# Reading a minibinder's interface with a beech cystatin protein

The target is a cystatin domain-containing protein from European beech, Fagus sylvatica.

Target sequence, possibly a single domain: MAAASSDYAPRAKDAHILDEKQVHGPPEKKQKIEETNIDPMTMNDEDDELPDMTDEEMALYGRQVKESGGFDVDNFTHSFSIGRIEPISEPWSDSRKKRFGDYSKEAIEKYNTEQKKNFKFKEVVKVNTQVVQGIDYYITFKAEDASTGVIQTFQTLVYDGIGEREIILIRIKPISKQE

Starting 63-residue binder: MDLKRYSEKEREKIEKVYKYIKKNGSDEDKEKFRKLVELLEENEMDERLFEEAIKAFLKKLEN

This is the structural model for those sequences.
């Protein structure tokens, strides 16, 4: 059966990522320009079989990111996309529990100062991660208003980067409309 | 210090990245990469996400 049914592999190939003309002559080995200027990305030949996200998955993911700010996305366990926000599945290690809790406590202290409130951290509900130059954490957590006893759900986006950490966002989780 | 969390194959890739940065980057870039590796290890990033982070780092170095 000659059914290359979904081969929109383009007739044009993008094969010229590696240009041999820019190479110094081989020193003592085969002429490998990769050793001097090739980034290690092109050396990743491992047989990881996670396919790209389908158009359907991308559309759903895109809507979820737009509607939730990245705090509510599905776990697309059968596919991958570079830079995708993805859930961190429980159970979490003790180290991760502490990290997420500490980030949430720092975030609620910032919120309390800025909004003149007295919420106390209660628990982390869920965490999504996104690889950037460093790590973005999308943390959903609960905190209790010490004056009323009311528990609110909060969202914080925390950047954990090289030599720096920053609370990018802290807010009460918005009420979203299902559409 | 100890990258036992990652396979020997992954450790070899990390060593190749250090060599690349020594040739094509600054001492500051090398130190940033070292801190990135430590950050990812401390955050228990699996090898797939670890490699994604390294690739993103290297792309920024090229640009």
């Amino acid at each position: 059966m000659a059914a290359a049914s979904s081969d929109y592999a383009p007739r044009a190939k993008d094969a010229h990522i590696l240009d041999e003309k820019q190479v110094h002559g081989p020193p003592e080995k085969k002429q490998k320009i990769e050793e001097t200027n090739i980034d290690p990305m092109t050396m990743n030949d491992e047989d990881d079989e996670l396919p790209d996200m389908t158009d359907e998955e991308m559309a759903l993911y895109g809507r979820q990111v737009k509607e939730s700010g990245g705090f509510d996305v599905d776990n697309f366990t059968h596919s991958f996309s570079i830079g995708r926000i993805e859930p961190i599945s429980e159970p979490w290690s003790d180290s991760r529990k502490k990290r997420f809790g500490d980030y949430s406590k720092e975030a609620i202290e910032k919120y309390n100062t800025e909004q003149k409130k007295n919420f106390k951290f209660k628990e982390v509900v869920k965490v999504n991660t996104q690889v950037v130059q460093g790590i973005d954490y999308y943390i959903t957590f609960k905190a209790e208003d010490a004056s009323t006893g009311v528990i609110q759900t909060f969202q914080t986006l925390v950047y954990d980067g090289i030599g720096e950490r920053e609370i990018i966002l802290i807010r009460i989780k918005p009420i979203s409309k299902q559409e | 210090m100890d990258l036992k969390r990652y396979s020997e194959k992954e450790r070899e890739k990390i060593e190749k990245v250090y060599k690349y940065i020594k040739k094509n980057g600054s001492d500051e870039d090398k130190e940033k990469f070292r801190k990135l590796v430590e950050l990812l290890e401390e955050n228990e990033m699996d090898e797939r996400l670890f490699e994604e982070a390294i690739k993103a780092f290297l792309k920024k170095l090229e640009n």

The target's site combines hydrophobic residues (Ile82, Val131, Ile135, Ile162), polar ones (Arg96, Arg99, Tyr137) and an acidic stretch near Pro40. All structures and binding changes here are computed, with no measurement to confirm them. Each candidate carries replacements in the parent, the best binder so far.

## Lys16 to Arg, Asn24 to Gln, Asn43 to Asp, Lys59 to Arg

Only Asn43, in binder helix 2, has steady contacts, hydrogen bonding to target Arg96, Arg99 and Tyr137. How does this candidate fare?

Prediction: Computed binding goes down, and no reliable pose emerges. Aspartate lacks asparagine's side-chain hydrogen bond donor, which may matter here.

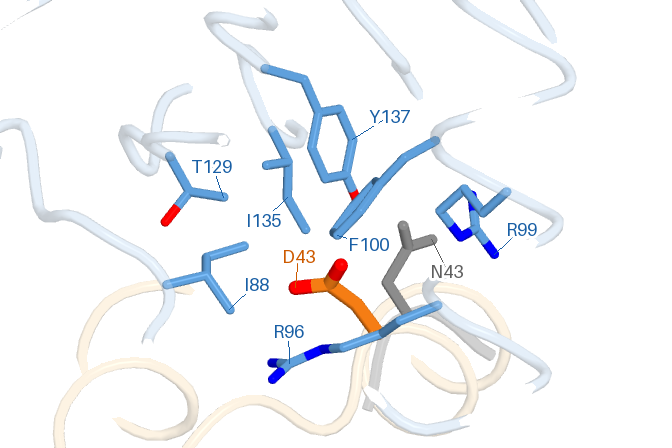
Asn43 to Asp near target Arg96, Arg99 and Tyr137, with the old side chain gray, the new orange and target residues blue. Dashes in these pictures mark polar contacts in a single prediction; a bond that most other predictions lack is treated as absent in the text.

## Glu51 to Arg, Ala56 to Ile, Lys59 to Arg, Asn63 to Gln

Of these positions in and just beyond helix 3, only Ala56 reaches the target, grazing Val132. What happens?

Prediction: The set is expected to enhance affinity greatly and becomes the parent. In a shifted pose, Ile56 meets target Ile82, Val131 and Val132, Arg51 pairs with target Asp48, and Arg59 rests on target Met41. Better hydrophobic filling and charge pairing plausibly both contribute.

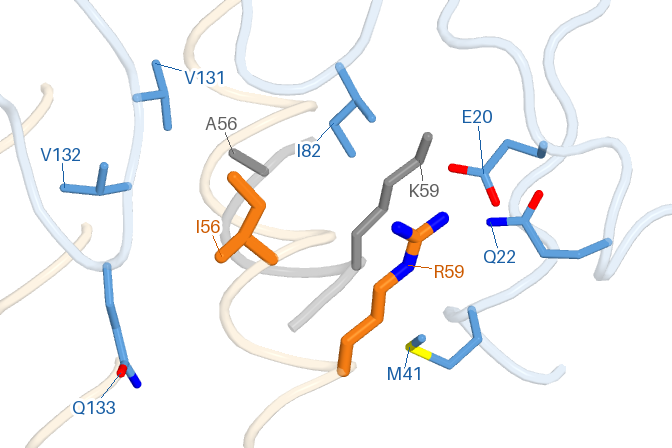
Ala56 to Ile and Lys59 to Arg, with target Met41, Ile82, Val131 and Val132.

## Leu36 to Met, Met45 to Tyr, Leu58 to Tyr

Leu36 (helix 2) touches target Ile162, Met45 (loop) Ile135, and Leu58 (helix 3) Pro40 and Met41. How do longer or bulkier groups fare?

Prediction: They are predicted to be highly damaging. The old contacts persist and Tyr45 adds a hydrogen bond to target Thr129, so the contacts offer no clear explanation.

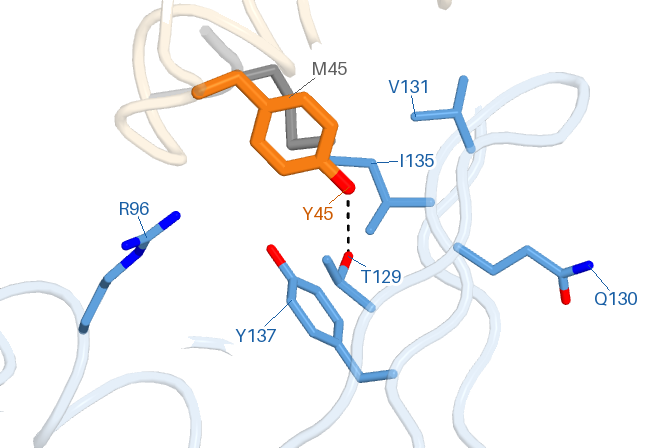
Met45 to Tyr, with target Thr129, Val131 and Ile135.

## Arg5 to Lys, Leu36 to Tyr, Glu44 to Gly, Met45 to Val

Arg5 has no steady partner. Leu36 meets target Ile162, while the loop residues Glu44 and Met45 engage target Ser93, Arg96 and Ile135. What follows?

Prediction: This is expected to be a far weaker binder, with no dependable pose. Glycine cannot keep the salt bridge to target Arg96, one of several possible causes.

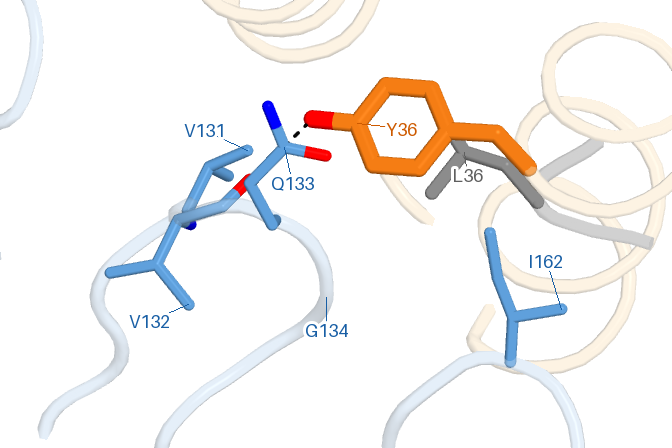
Leu36 to Tyr, with target Val132, Gly134 and Ile162.

## Tyr20 to Ser, Met45 to Phe, Leu49 to Thr, Leu58 to Met

Tyr20 (helix 1) and Leu58 lie against target Pro40, Met45 against Ile135, and Leu49 (helix 3) against Glu86 and Val131. Does binding change?

Prediction: Computed binding goes down sharply. Ser20, Thr49 and Met58 only skim the target. Phe45 reaches target Ile135, but binder Leu40 and Asn43 lose it, suggesting looser packing overall.

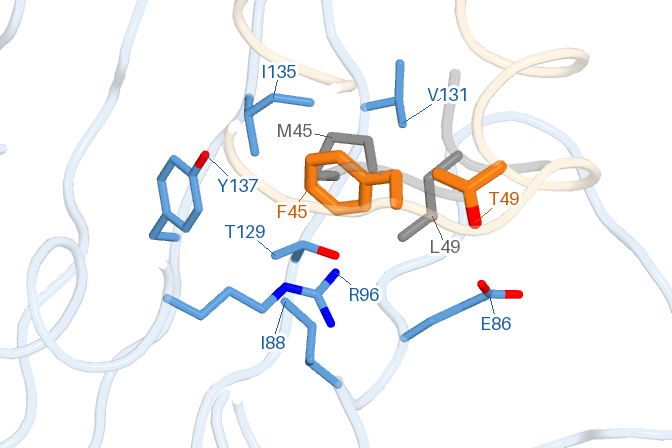
Met45 to Phe and Leu49 to Thr, with target Thr129, Val131 and Ile135.

## Gly25 to Tyr, Lys35 to Met, Glu62 to Gln

Lys35 (helix 2) touches target Ile162, while Gly25 (loop) and Glu62 (helix 3) lack steady partners. What is the effect?

Prediction: The replacements are predicted to be beneficial and are carried forward. Met35 keeps the contact, and Gln62 hydrogen bonds to target Asp39. Removing charges near a hydrophobic residue and an acidic one may help.

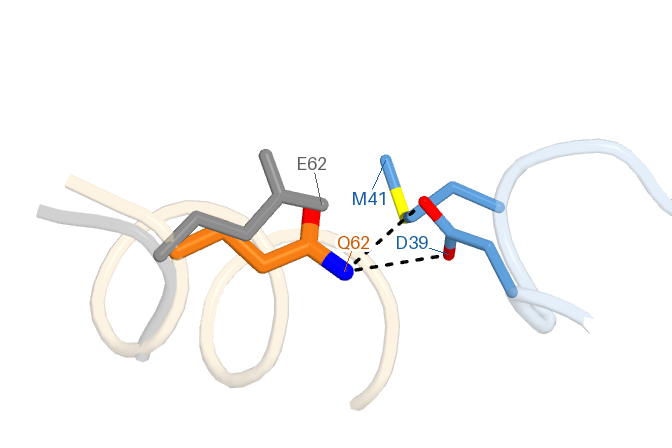
Glu62 to Gln near target Asp39 and Met41, with the old binder overlaid on the new pose.

## Leu40 to Tyr, Asn43 to Gly, Leu49 to Ala

Leu40 (helix 2) contacts target Ile135, Asn43 bonds to Arg99 and Tyr137, and Leu49 covers Val131. How does the resizing turn out?

Prediction: It is expected to reduce affinity greatly, and the pose is uncertain. Lost side-chain hydrogen bonds and altered packing are both likely costs.

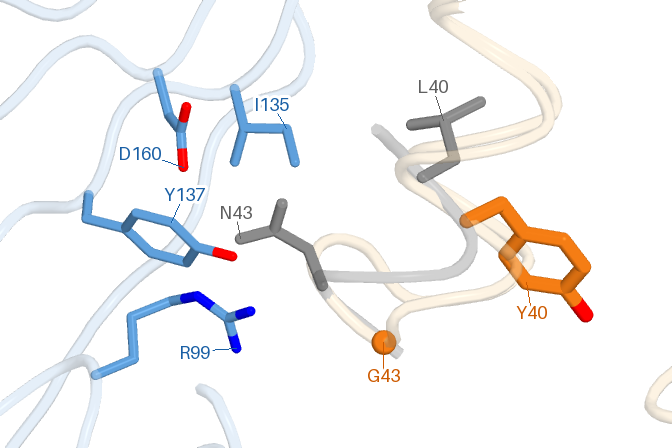
Asn43 to Gly and Leu40 to Tyr, overlaid on the parent's pose near target Arg99, Ile135 and Tyr137.

## Glu15 to Val, Arg34 to Phe, Glu52 to Trp, Ile56 to Tyr

The first two have no steady contacts. In helix 3, Glu52 touches target Phe80 and Ile82, and Ile56 touches Ile82, Val131 and Val132. What do aromatics do here?

Prediction: The combination is predicted to be strongly deleterious. No convincing pose forms, perhaps because the rings crowd an occupied patch.

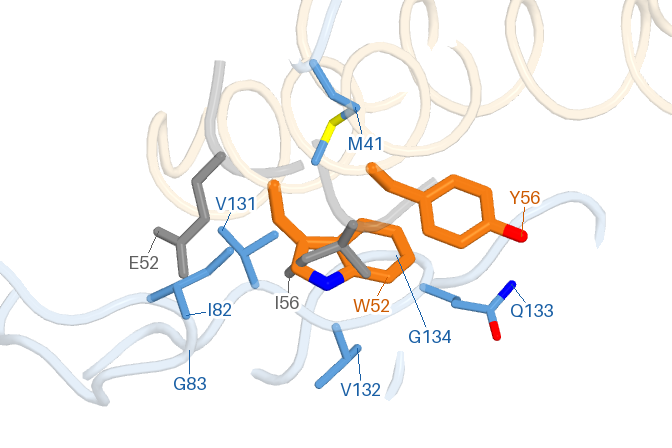
Glu52 to Trp and Ile56 to Tyr, overlaid on the parent's pose near target Ile82, Val131 and Val132.

## Lys32 to Arg, Lys55 to Ile, Lys60 to Ala

Lys32 (helix 2) brushes target Ile162. In helix 3, Lys55 meets target Met41 and Lys60 meets Gln133. What comes of exchanging these lysines?

Prediction: This is expected to be a stronger binder, and it becomes the parent. Arg32 settles on target Ile162, Ile55 meets Ile82, and Ala60 retains Gln133. Extra hydrophobic burial is a plausible reason.

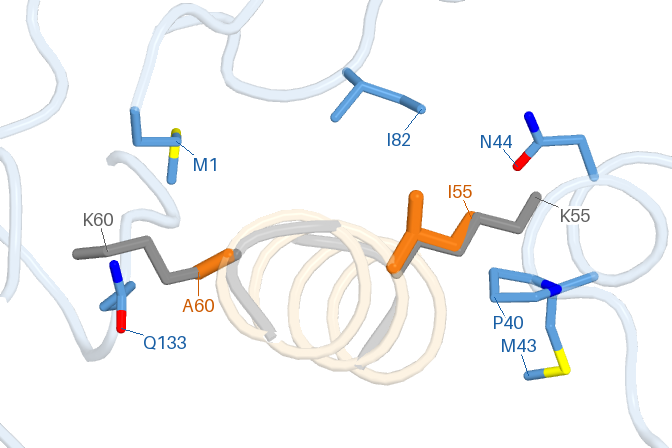
Lys55 to Ile and Lys60 to Ala near target Ile82 and Gln133, with the old binder overlaid on the new pose.

## Lys4 to Ser, Tyr6 to His, Glu42 to Asp

The first two, in the opening loop, lack steady contacts. Glu42 (helix 2) bonds through its backbone to target Arg99. Does the exchange matter?

Prediction: It is predicted to be neutral, so the parent stays. Asp42 keeps the bond, which needs no particular side chain.

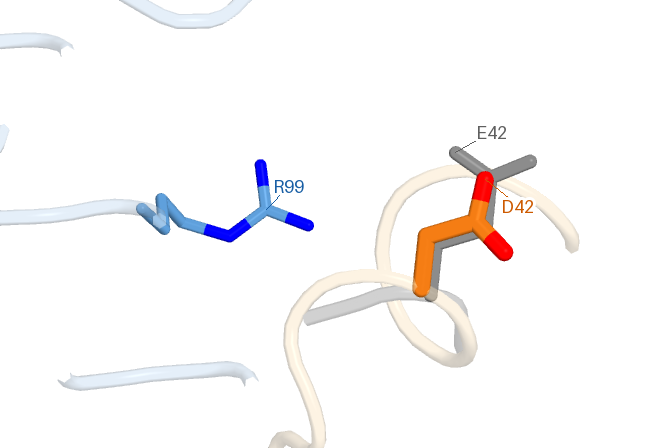
Glu42 to Asp beside target Arg99.

## Lys9 to Tyr, Lys23 to Tyr, Ala60 to Met, Leu61 to Tyr

The helix 1 lysines graze target Glu46 and Thr36, Ala60 touches Gln133, and neighboring Leu61 has no steady partner. What does added bulk bring?

Prediction: Computed binding goes down steeply. Tyr23 meets target Thr36, and Met60 and Tyr61 reach target Pro26, but binder Leu39 loses target Ile135. Peripheral contacts may be poor compensation for central packing.

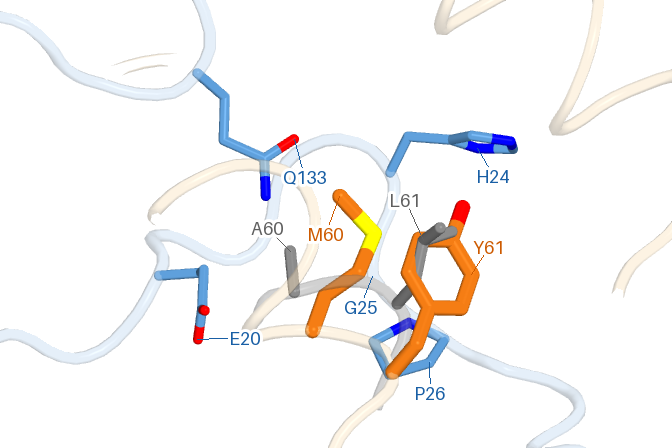
Ala60 to Met and Leu61 to Tyr near target Pro26 and Gln133, with the old binder overlaid on the new pose.

## Arg11 to Gln, Glu12 to Lys, Leu49 to Gln

The helix 1 pair makes no steady contact, while Leu49 touches target Glu86 and Val131. How does a polar residue fare there?

Prediction: The set is predicted to be tolerated, without displacing the parent. Gln49 still reaches target Val131, so length may matter more than strict hydrophobicity.

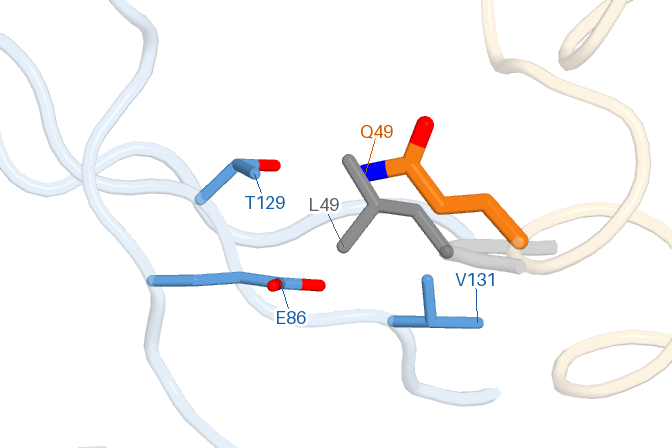
Leu49 to Gln, with target Glu86, Thr129 and Val131.

## Arg51 to Tyr, Ile54 to Thr, Leu58 to Gln

Along helix 3, Arg51 now only grazes target Met43 and Glu46, Ile54 brushes Met43, and Leu58 rests on Pro40. What results?

Prediction: The replacements are expected to reduce affinity markedly. Tyr51 and Thr54 lack steady contacts, Gln58 moves to target Met41, and binder Arg32 and Phe57 lose target Ile162. The shifted helix may fit less well.

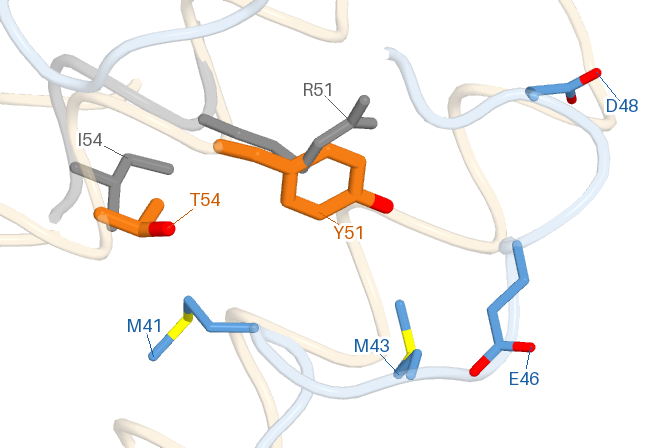
Arg51 to Tyr and Ile54 to Thr, with target Met43, Glu46 and Asp48.

## Tyr25 to Ala, Arg34 to Glu, Arg51 to Lys

Only Arg51 touches the target, lightly, at Met43 and Glu46. Which way does binding go?

Prediction: This is expected to be a weaker binder. Lys51 keeps the charge but has no steady contact. Arginine's reach may count, although the other replacements could be responsible.

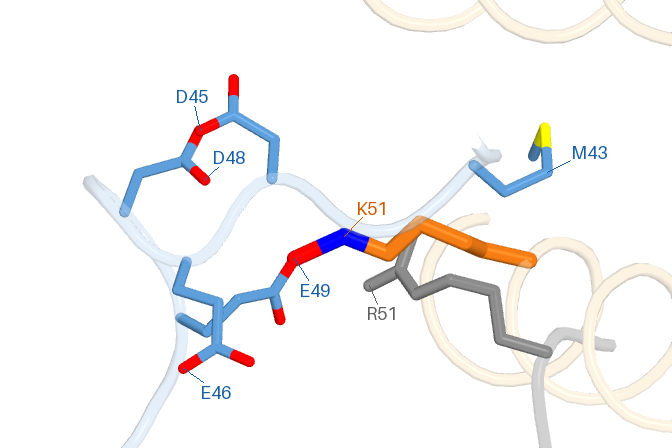
Arg51 to Lys, with target Met43, Glu46 and Asp48.

## Tyr20 to Leu, Arg51 to Leu, Leu61 to Phe

Tyr20 now lies on target Ile38, Arg51 skims Met43 and Glu46, and Leu61 has no steady partner. How does this trio fare?

Prediction: It is predicted to be very damaging. Leu20 retains target Ile38, while Leu51 and Phe61 find no steady contact. Losing arginine beside the acidic stretch may contribute.

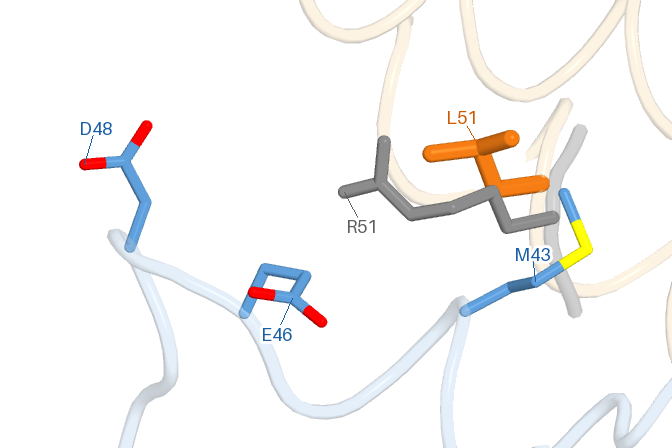
Arg51 to Leu, with target Met43, Glu46 and Asp48.

## Tyr25 to Trp, Glu42 to Leu, Asn43 to His, Gln62 to Lys

Tyr25 and Gln62 currently lack steady contacts. Glu42 bonds to target Arg99, and Asn43 to Arg96, Arg99 and Tyr137. What is the outcome?

Prediction: Computed binding goes down substantially. Leu42 and His43 preserve those bonds, and His43 adds one to target Asp160, so the contacts leave the loss unexplained.

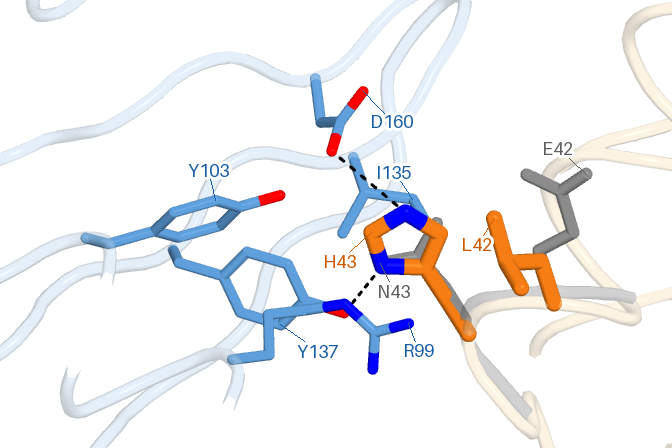
Asn43 to His and Glu42 to Leu, with target Arg99, Tyr137 and Asp160.

## What this target wants

The best design combines the sets that introduce Ile56, Met35 and Ile55, and is predicted to bind far more strongly than the start.

Final sequence: MDLKRYSEKEREKIEKVYKYIKKNYSDEDKERFRMLVELLEENEMDERLFREAIIIFLRALQQ

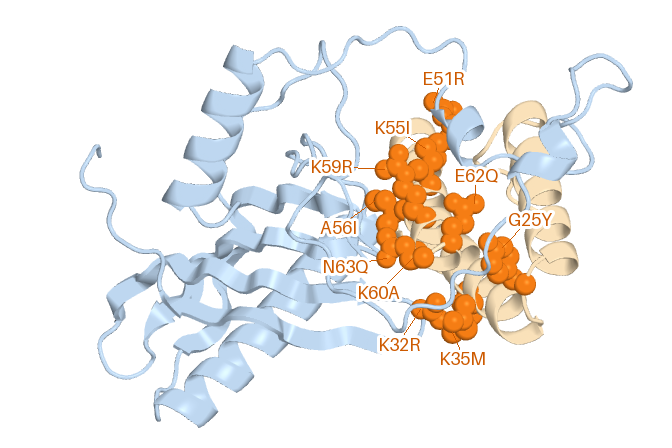
The final complex, target pale blue and binder pale orange, with side chains that differ from the start as orange spheres.

The predictions favor aliphatic binder side chains on the target's hydrophobic patches: Met35, Leu36, Leu39, Leu40 and Met45 around target Ile135 and Ile162, Ile55 and Ile56 at target Ile82, and Leu58 at target Pro40. Binder position 49 accepts leucine or glutamine, and Phe57 adds a ring against target Ile162.

They also favor keeping binder Asn43 and Glu44 for polar bonds around target Arg96, Arg99 and Tyr137, and binder Arg51 near the acidic stretch. Candidates with new aromatics at binder positions 36, 40, 45, 52, 56 or 58, or very small residues at 43, 44 or 49, are all predicted to bind worse. Because replacements always come in groups, these preferences remain inferences.